# Fitting a minibinder to a Pantoea pyocin-domain protein

The surface this binder covers is built from helices and loops, with a cluster of aromatic side chains and several charged residues, most of them acidic. It belongs to an S-type pyocin domain-containing protein from Pantoea.

The target sequence, possibly one domain of that protein: MLSNSYGETNARGKYSGREYNKDKAGGPIQELDWRTASIDREGVDKVKLHTGRFGESSENTVMIDRLEKILTGELQATDTDKRFYTHEVRELERYRSLGVSDGSVPENNYEVWNNTHTATLEYYKLSSDEALLYAPEALNPLE

The starting minibinder, 76 residues long: QLSEAEKKRLLNRFLSGHEPEVRFFLQQFLNKVIGKDLTEAEVKKRFEDYVEKQKMVDITDEIIEAKTKLVMELKQ

The predicted pose of the binder on its target:
């Protein structure tokens, strides 16, 4: 029976409601604002690196395509694009702070993801609503 | 024998309700068990062990029970 299948948690995200371990989340939470995001090549490459560690997903593929078009000027960034971009960049930074090599999948993979993901949502006062990070077309794939 | 469309629907249901990263972790579990000759109880036990080893806070006992049944349908 896995009634206590959750990892060691000691906090709950104020905005996300997610349980996590704040001491294993890659550092203290800061108050940040996605609206000031400056989407550039270096950051998009970081997004690709970090999302790629979790395999391919249609949601991430669509969002990355949007980011590439934003870099070329073909598309204007929305608030959702900025939230996705900053979230993925900051989550990668937390992985690096925990000593996880770029692109690697650590042994306690879900725990590392949950702690860093939750802490990153708290940076920006975001709930767990996927529509905050993913454009409608990313959430409704063509297949 | 399941059609490809039926397999896709079952897979989508198995992964449904989770963020992309969680779906990745669930897919990895599925890949470990789908080709093995396992009973429902054995799949459930392996799922429970996977959830504990990975510290999957999003995956409750009720979810494990329901998704185990979907694995068994996919294995047919």

Every structure and outcome here is computed, and nothing comes from a binding experiment.

At the start, the binder's second helix lies against target Phe54, Tyr110 and Trp113, while the loop after its third helix also reaches that tyrosine. Each design edits the baseline, meaning the best binder so far. Residues belong to the binder unless marked as the target's.

## 1. E52K and V57I

Q: Glu52 grazes target Asn4 and Ser5, and Val57 rests on target Tyr110. What do E52K and V57I do?

A: The design ranks worse, and no reliable binding pose emerges. Either the reversed charge or the extra bulk in the loop could be responsible.

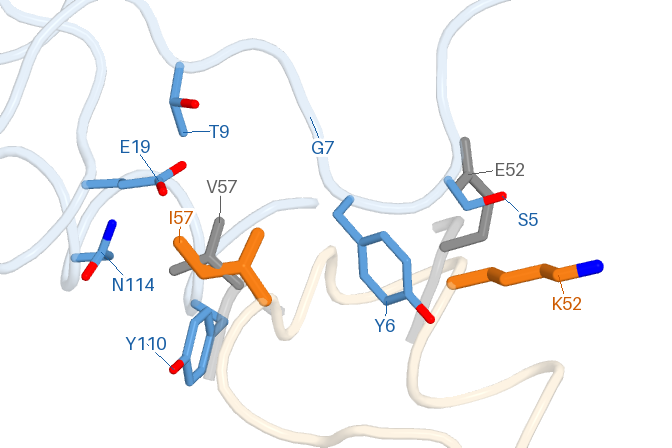
V57I and E52K near target Ser5 and Tyr110, with old side chains gray, new ones orange and target residues blue. These views use one predicted model apiece and draw its polar contacts as dashes; the text counts only contacts that most of the models share.

## 2. E19D, R23Q and Q54K

Q: Glu19 contacts target Trp113, His117 and Glu130, Arg23 forms a salt bridge with target Glu59, and Gln54 hydrogen-bonds to the target backbone. How do E19D, R23Q and Q54K fare?

A: Predicted binding is reduced, and the binder's placement is uncertain. A shorter acid, a lost positive charge and a replaced amide could each disrupt a polar contact.

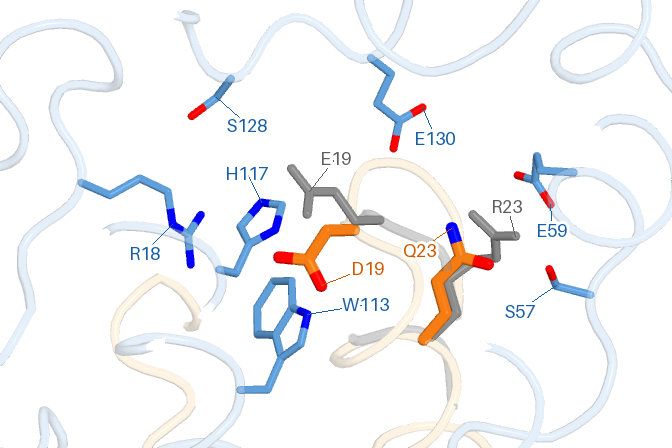
R23Q and E19D overlaid on the baseline pose, near target Glu59 and His117.

## 3. V57I and E65D

Q: Val57 leans on target Tyr110, while Glu65 in helix 4 has no lasting target contact. What about V57I with E65D?

A: The pair is predicted to weaken binding and gives no dependable pose. Suspicion falls on V57I, shared with design 1, though it is not tested alone.

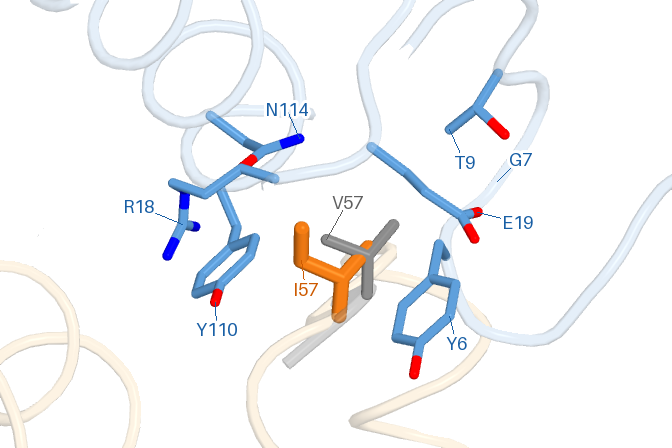
V57I beside target Tyr110 and Asn114.

## 4. E52K and T60D

Q: Glu52 brushes target Asn4 and Ser5, and Thr60 brushes target Tyr6. What follows from E52K and T60D?

A: Predicted binding is improved, and both edits enter the baseline. Neither new residue holds a target contact. Elsewhere, Gln54 settles against target Asn108 and Tyr110, while Asp58 stops packing against that tyrosine. The edits may act indirectly, by adjusting the segment between them.

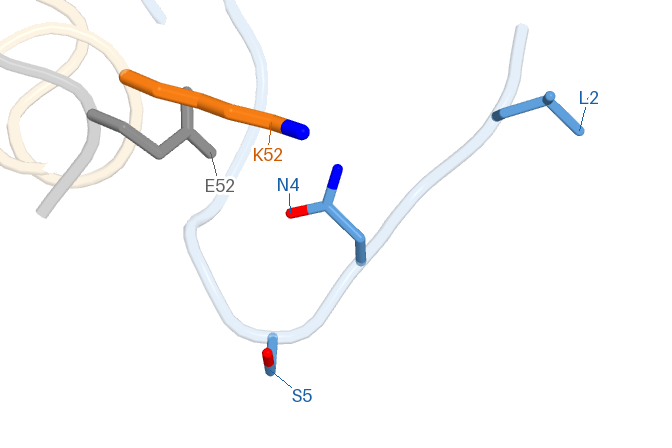
E52K near target Leu2, Asn4 and Ser5.

## 5. H18Y, Q28Y and K55L

Q: His18 skims target Glu130, Gln28 hydrogen-bonds to target Asn109, and Lys55 lies against target Gly7 and Glu111. What happens with H18Y, Q28Y and K55L?

A: This design ranks far worse, with no trustworthy pose. The more hydrophobic replacements may be poor partners for these polar parts of the target.

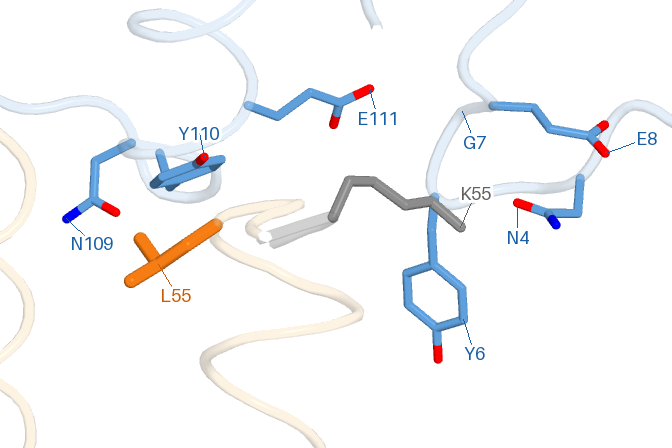
K55L overlaid on the baseline pose, near target Gly7 and Glu111.

## 6. R46K and V57P

Q: Arg46 in helix 3 has no steady target partner, and Val57 now only grazes target Tyr110 and nearby residues. How do R46K and V57P do?

A: They are predicted to be very harmful, and the binder cannot be placed with confidence. Proline restricts the backbone and removes its amide hydrogen, which may distort this loop.

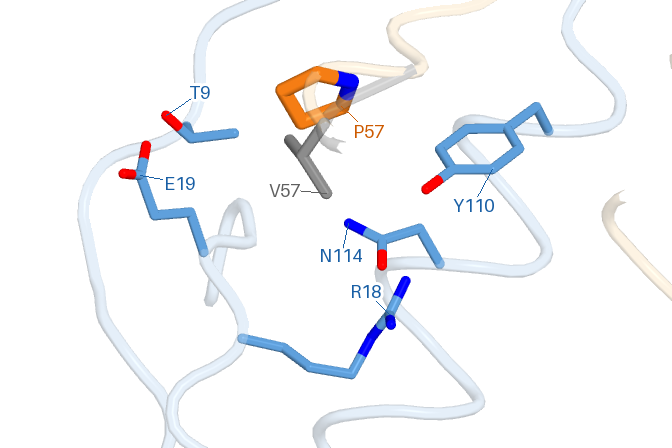
V57P overlaid on the baseline pose, near target Arg18 and Tyr110.

## 7. E19Q and R23E

Q: Glu19 sits against target Trp113 and the like-charged target Glu130, while Arg23 pairs with target Glu59. What do E19Q and R23E bring?

A: Predicted binding is greatly reduced, with no clear pose. Any relief from neutralizing Glu19 is probably outweighed by putting an acid opposite target Glu59.

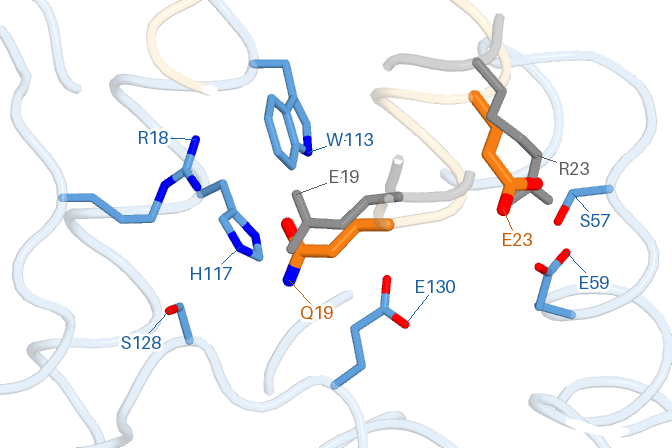
E19Q and R23E with target Glu59, Trp113 and Glu130.

## 8. P20H and M56V

Q: Pro20 rests against target Ser57 and Glu59, and Met56 against target Tyr110. What is the effect of P20H and M56V?

A: The edits are predicted to weaken binding sharply and leave the pose unresolved. Proline may help start helix 2, and valine may lack methionine's reach toward the tyrosine ring.

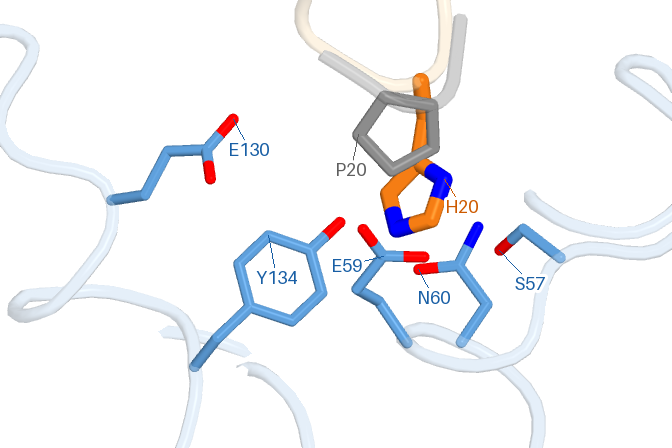
P20H overlaid on the baseline pose, near target Ser57 and Glu59.

## 9. E6Q and T68V

Q: Neither Glu6 in helix 1 nor Thr68 in helix 4 keeps contact with the target. What comes of E6Q and T68V?

A: The design ranks better and becomes the baseline. The new residues make no steady target contact either. Glu19 trades packing against target Glu130 for a salt bridge with target Arg18, Tyr50 gains a hydrogen bond to target Asn109, and Asp58 loses one to target Tyr110. The contacts do not explain how the edits cause this.

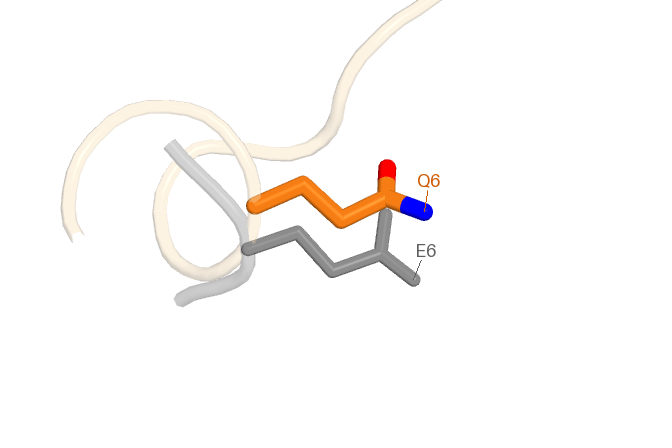
E6Q, with no target residue close enough to draw.

## 10. K52E, V57P and V68T

Q: Lys52 and Val68 lack steady target contacts, and Val57 lightly touches target Thr9 and target Glu19. How do K52E, V57P and V68T fare?

A: They rank far worse, without a reliable pose. Proline is again a suspect, but undoing two earlier edits may also contribute.

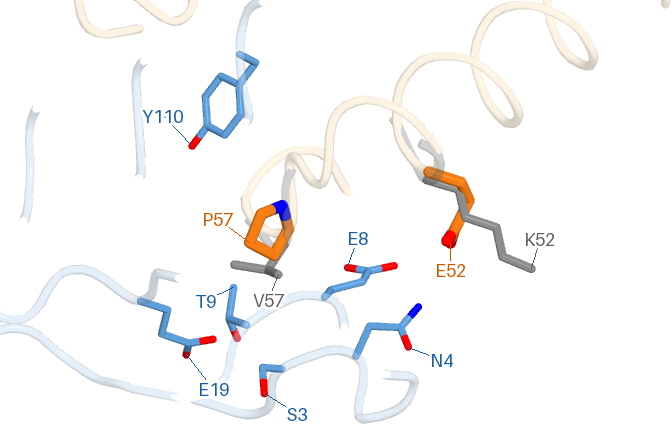
V57P and K52E overlaid on the baseline pose, near target Asn4, Thr9 and Tyr110.

## 11. V57I and D61P

Q: Val57 grazes target Thr9 and target Glu19, while Asp61 at the start of helix 4 has no steady target partner. What about V57I and D61P?

A: Predicted binding is much reduced, and no convincing pose appears. A larger loop residue and a stiffer backbone nearby may shift the loop, though no contacts confirm it.

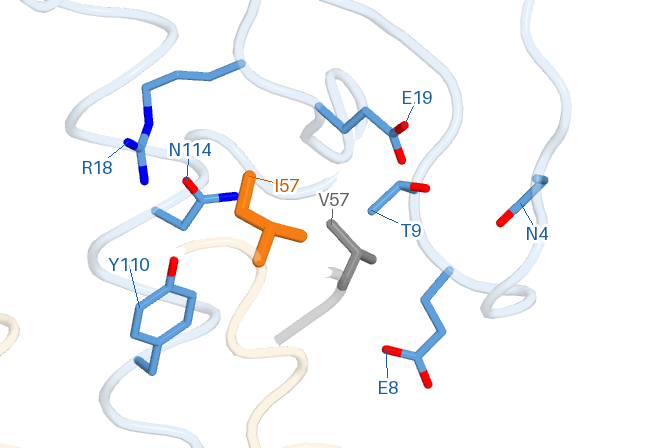
V57I near target Thr9, Arg18 and Tyr110.

## 12. F25L, K55R and V57P

Q: Phe25 nestles among target Phe54, Asn109, Tyr110 and Trp113. Lys55 meets target Gly7 and Glu8, and Val57 skims target Thr9. What do F25L, K55R and V57P do?

A: The combination is predicted to be very harmful, and its placement is uncertain. Leucine probably fills the aromatic cluster less well, but V57P also appears in designs 6 and 10, so the cause is ambiguous.

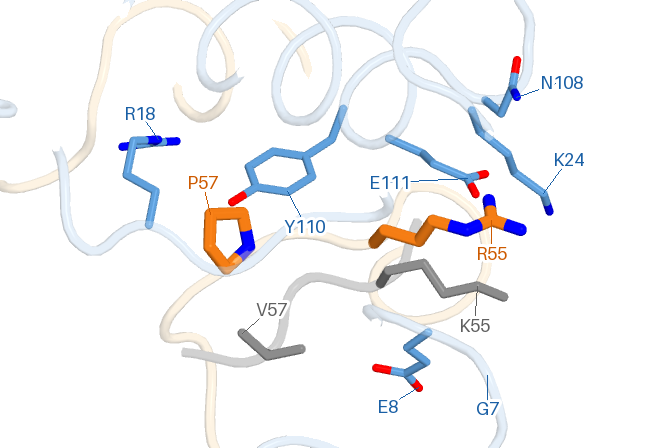
K55R and V57P overlaid on the baseline pose, near target Gly7, Glu8 and Tyr110.

## 13. F25Q and D58S

Q: Phe25 occupies the target's aromatic cluster, while Asp58 has no steady target contact in this baseline. What happens with F25Q and D58S?

A: The design ranks far worse and yields no dependable pose. Replacing a hydrophobic ring with a polar amide among aromatic neighbors seems the likelier cause, although D58S is not ruled out.

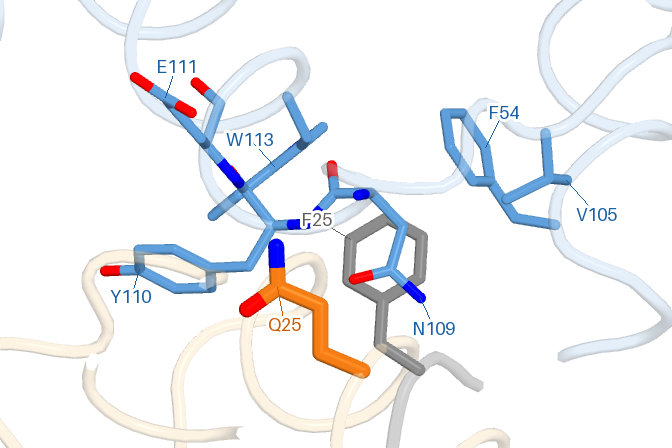
F25Q overlaid on the baseline pose, among target Phe54, Tyr110 and Trp113.

## 14. E19M, R23E and D58E

Q: Glu19 pairs with target Arg18 and touches target Trp113, Arg23 pairs with target Glu59, and Asp58 has no steady partner. How do E19M, R23E and D58E do?

A: They are predicted to weaken binding greatly, leaving the pose in doubt. The edits remove the complementary charges behind both salt bridges, a plausible reason for the drop.

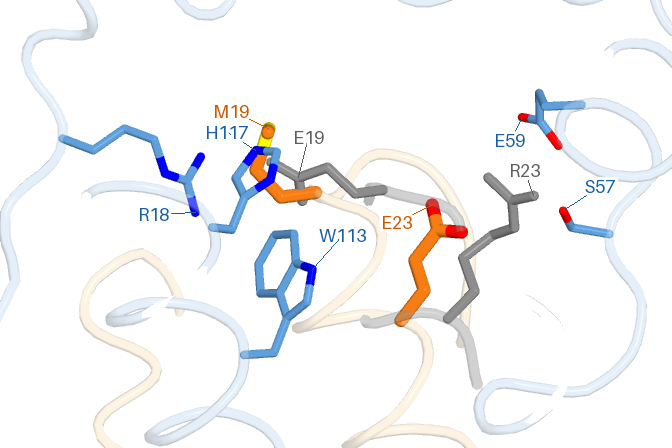
R23E and E19M overlaid on the baseline pose, near target Arg18 and Glu59.

## 15. V57I, D61P and A66E

Q: Val57 brushes target Thr9 and target Glu19, while Asp61 and Ala66 in helix 4 hold no target contact. What follows from V57I, D61P and A66E?

A: Together they are predicted to strengthen binding, and all three join the baseline. Ile57 lies against target Arg18, and its backbone hydrogen-bonds to target Tyr110. Asp58 takes over the salt bridge to target Arg18 from Glu19. Lys55 gains contact with target Thr9, while Lys53 loses a salt bridge to target Glu107.

Only A66E separates this from design 11, so it makes the difference in this combination. Neither Glu66 nor Pro61 steadily touches the target, which suggests an effect through the binder's own shape or charge.

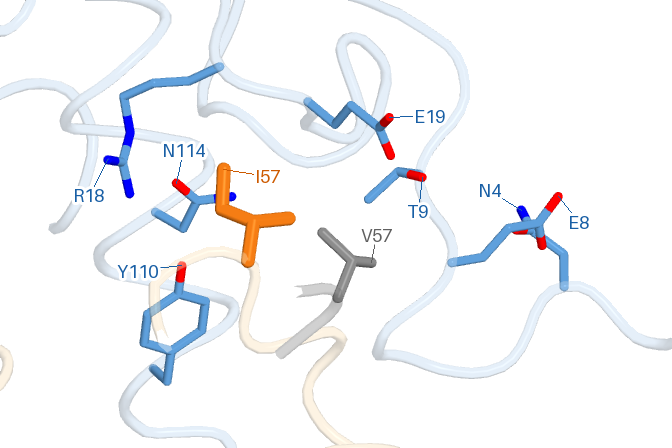
V57I beside target Arg18, Tyr110 and Asn114.

## 16. R23E and I57E

Q: Arg23 pairs with target Glu59, and Ile57 contacts target Arg18 and Tyr110. What do R23E and I57E bring?

A: Predicted binding is sharply reduced, with no reliable pose. As in designs 7 and 14, repulsion from target Glu59 is a likely factor, here joined by the loss of isoleucine's nonpolar packing.

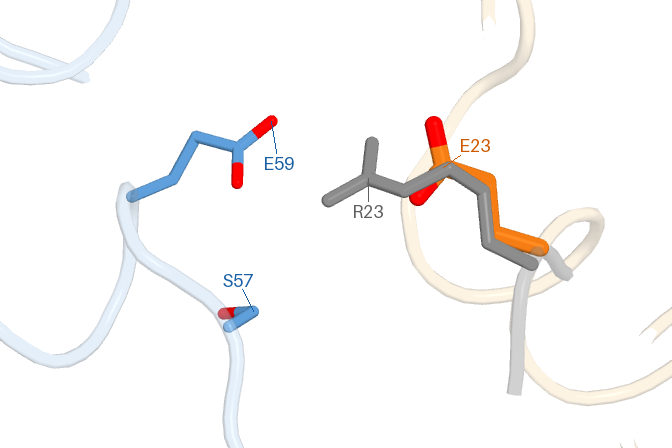
R23E overlaid on the baseline pose, near target Ser57 and Glu59.

## 17. H18Q and R23K

Q: His18 grazes target Glu130, and Arg23 forms its salt bridge with target Glu59. What is the effect of H18Q and R23K?

A: The design ranks far worse, although both new residues keep those contacts. Glu19 and Pro20 gain contacts, but Val22 leaves target Tyr110, and Tyr50 and Gln54 lose hydrogen bonds to target Asn109 and Glu107, respectively. The shorter lysine may shift how the binder sits, though H18Q could also be responsible.

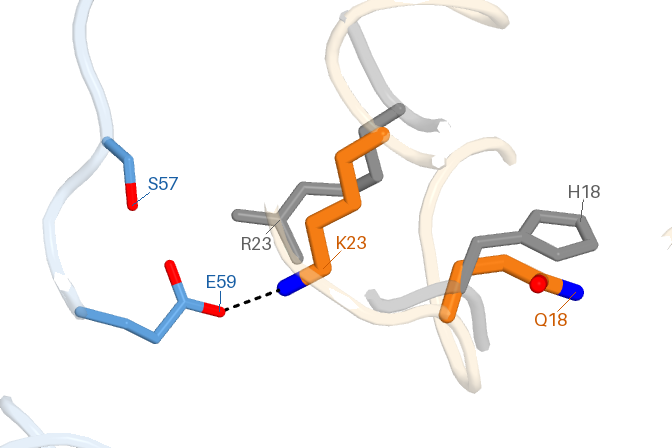
R23K and H18Q, with target Ser57 and Glu59.

## 18. R23F, F24Y and D58E

Q: Arg23 pairs with target Glu59, Phe24 covers target Phe54, Gly55 and Val105, and Asp58 engages target Arg18 and Tyr110. How do R23F, F24Y and D58E fare?

A: They are predicted to be very harmful, and no clear pose emerges. Phenylalanine cannot form a salt bridge, and the added hydroxyl and longer acid may fit their sites poorly.

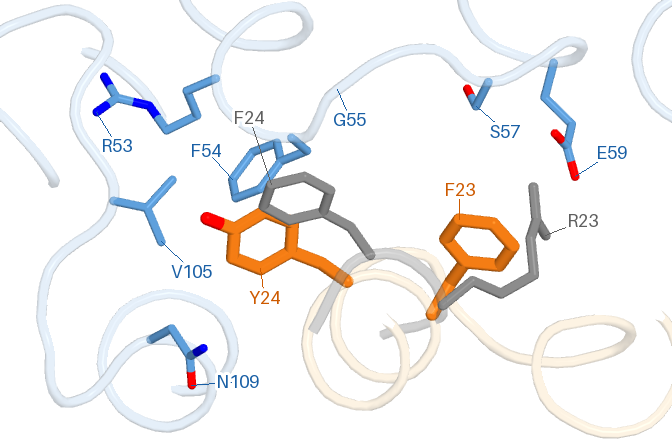
F24Y and R23F overlaid on the baseline pose, near target Phe54, Glu59 and Val105.

## 19. Q28D, M56L and I57V

Q: Gln28 hydrogen-bonds to target Asn109, Met56 rests on target Tyr110, and Ile57 on target Arg18. What comes of Q28D, M56L and I57V?

A: Predicted binding is greatly reduced, and the binder's placement is unresolved. Each replacement has less reach, so several contacts may loosen at once.

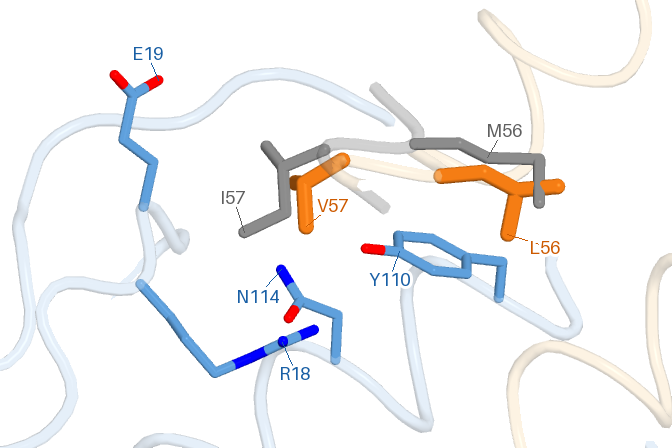
I57V and M56L overlaid on the baseline pose, near target Arg18 and Tyr110.

## What this target wants from a binder

Design 15 is the best overall. It carries E6Q, E52K, V57I, T60D, D61P, A66E and T68V, ranks far better than the start, and has a confidently predicted interface.

Its sequence: QLSEAQKKRLLNRFLSGHEPEVRFFLQQFLNKVIGKDLTEAEVKKRFEDYVKKQKMIDIDPEIIEEKVKLVMELKQ

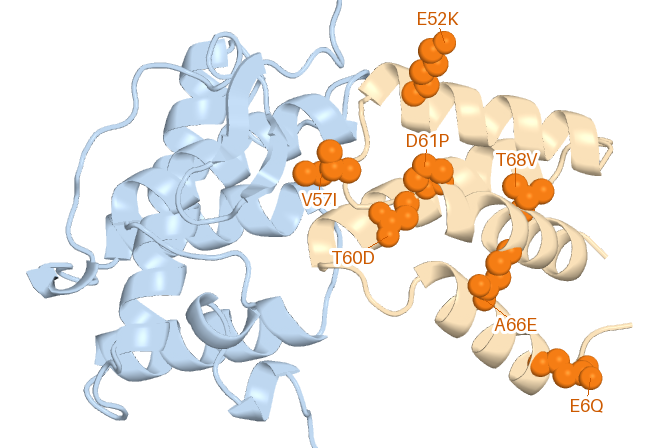
The final complex, with the target pale blue, the binder pale orange and side chains that differ from the start as orange spheres.

The predictions favor a hydrophobic face on helix 2, with Val22, Phe24 and Phe25 covering target Phe54, Tyr110 and Trp113. Beside it they favor Glu19, Pro20 and an arginine at position 23 to meet target Glu59. Polar side chains complete this region: Gln28 and Tyr50 hydrogen-bond to target Asn109, and Gln54 to the neighboring target backbone.

In the loop, the favored arrangement has Met56 against target Tyr110, with Ile57 and Asp58 engaging both that tyrosine and target Arg18. Position 57 appears to suit a branched nonpolar residue, although isoleucine comes out ahead only alongside both Pro61 and Glu66. Residues outside the interface deserve attention too, since every predicted gain includes edits there.

The predictions argue against an acid at position 23, proline at 57 and loss of the aromatic ring at 25, and even lysine is a doubtful substitute for Arg23. Each of these warnings comes from edits made in combination, so the cost of any single one remains an inference.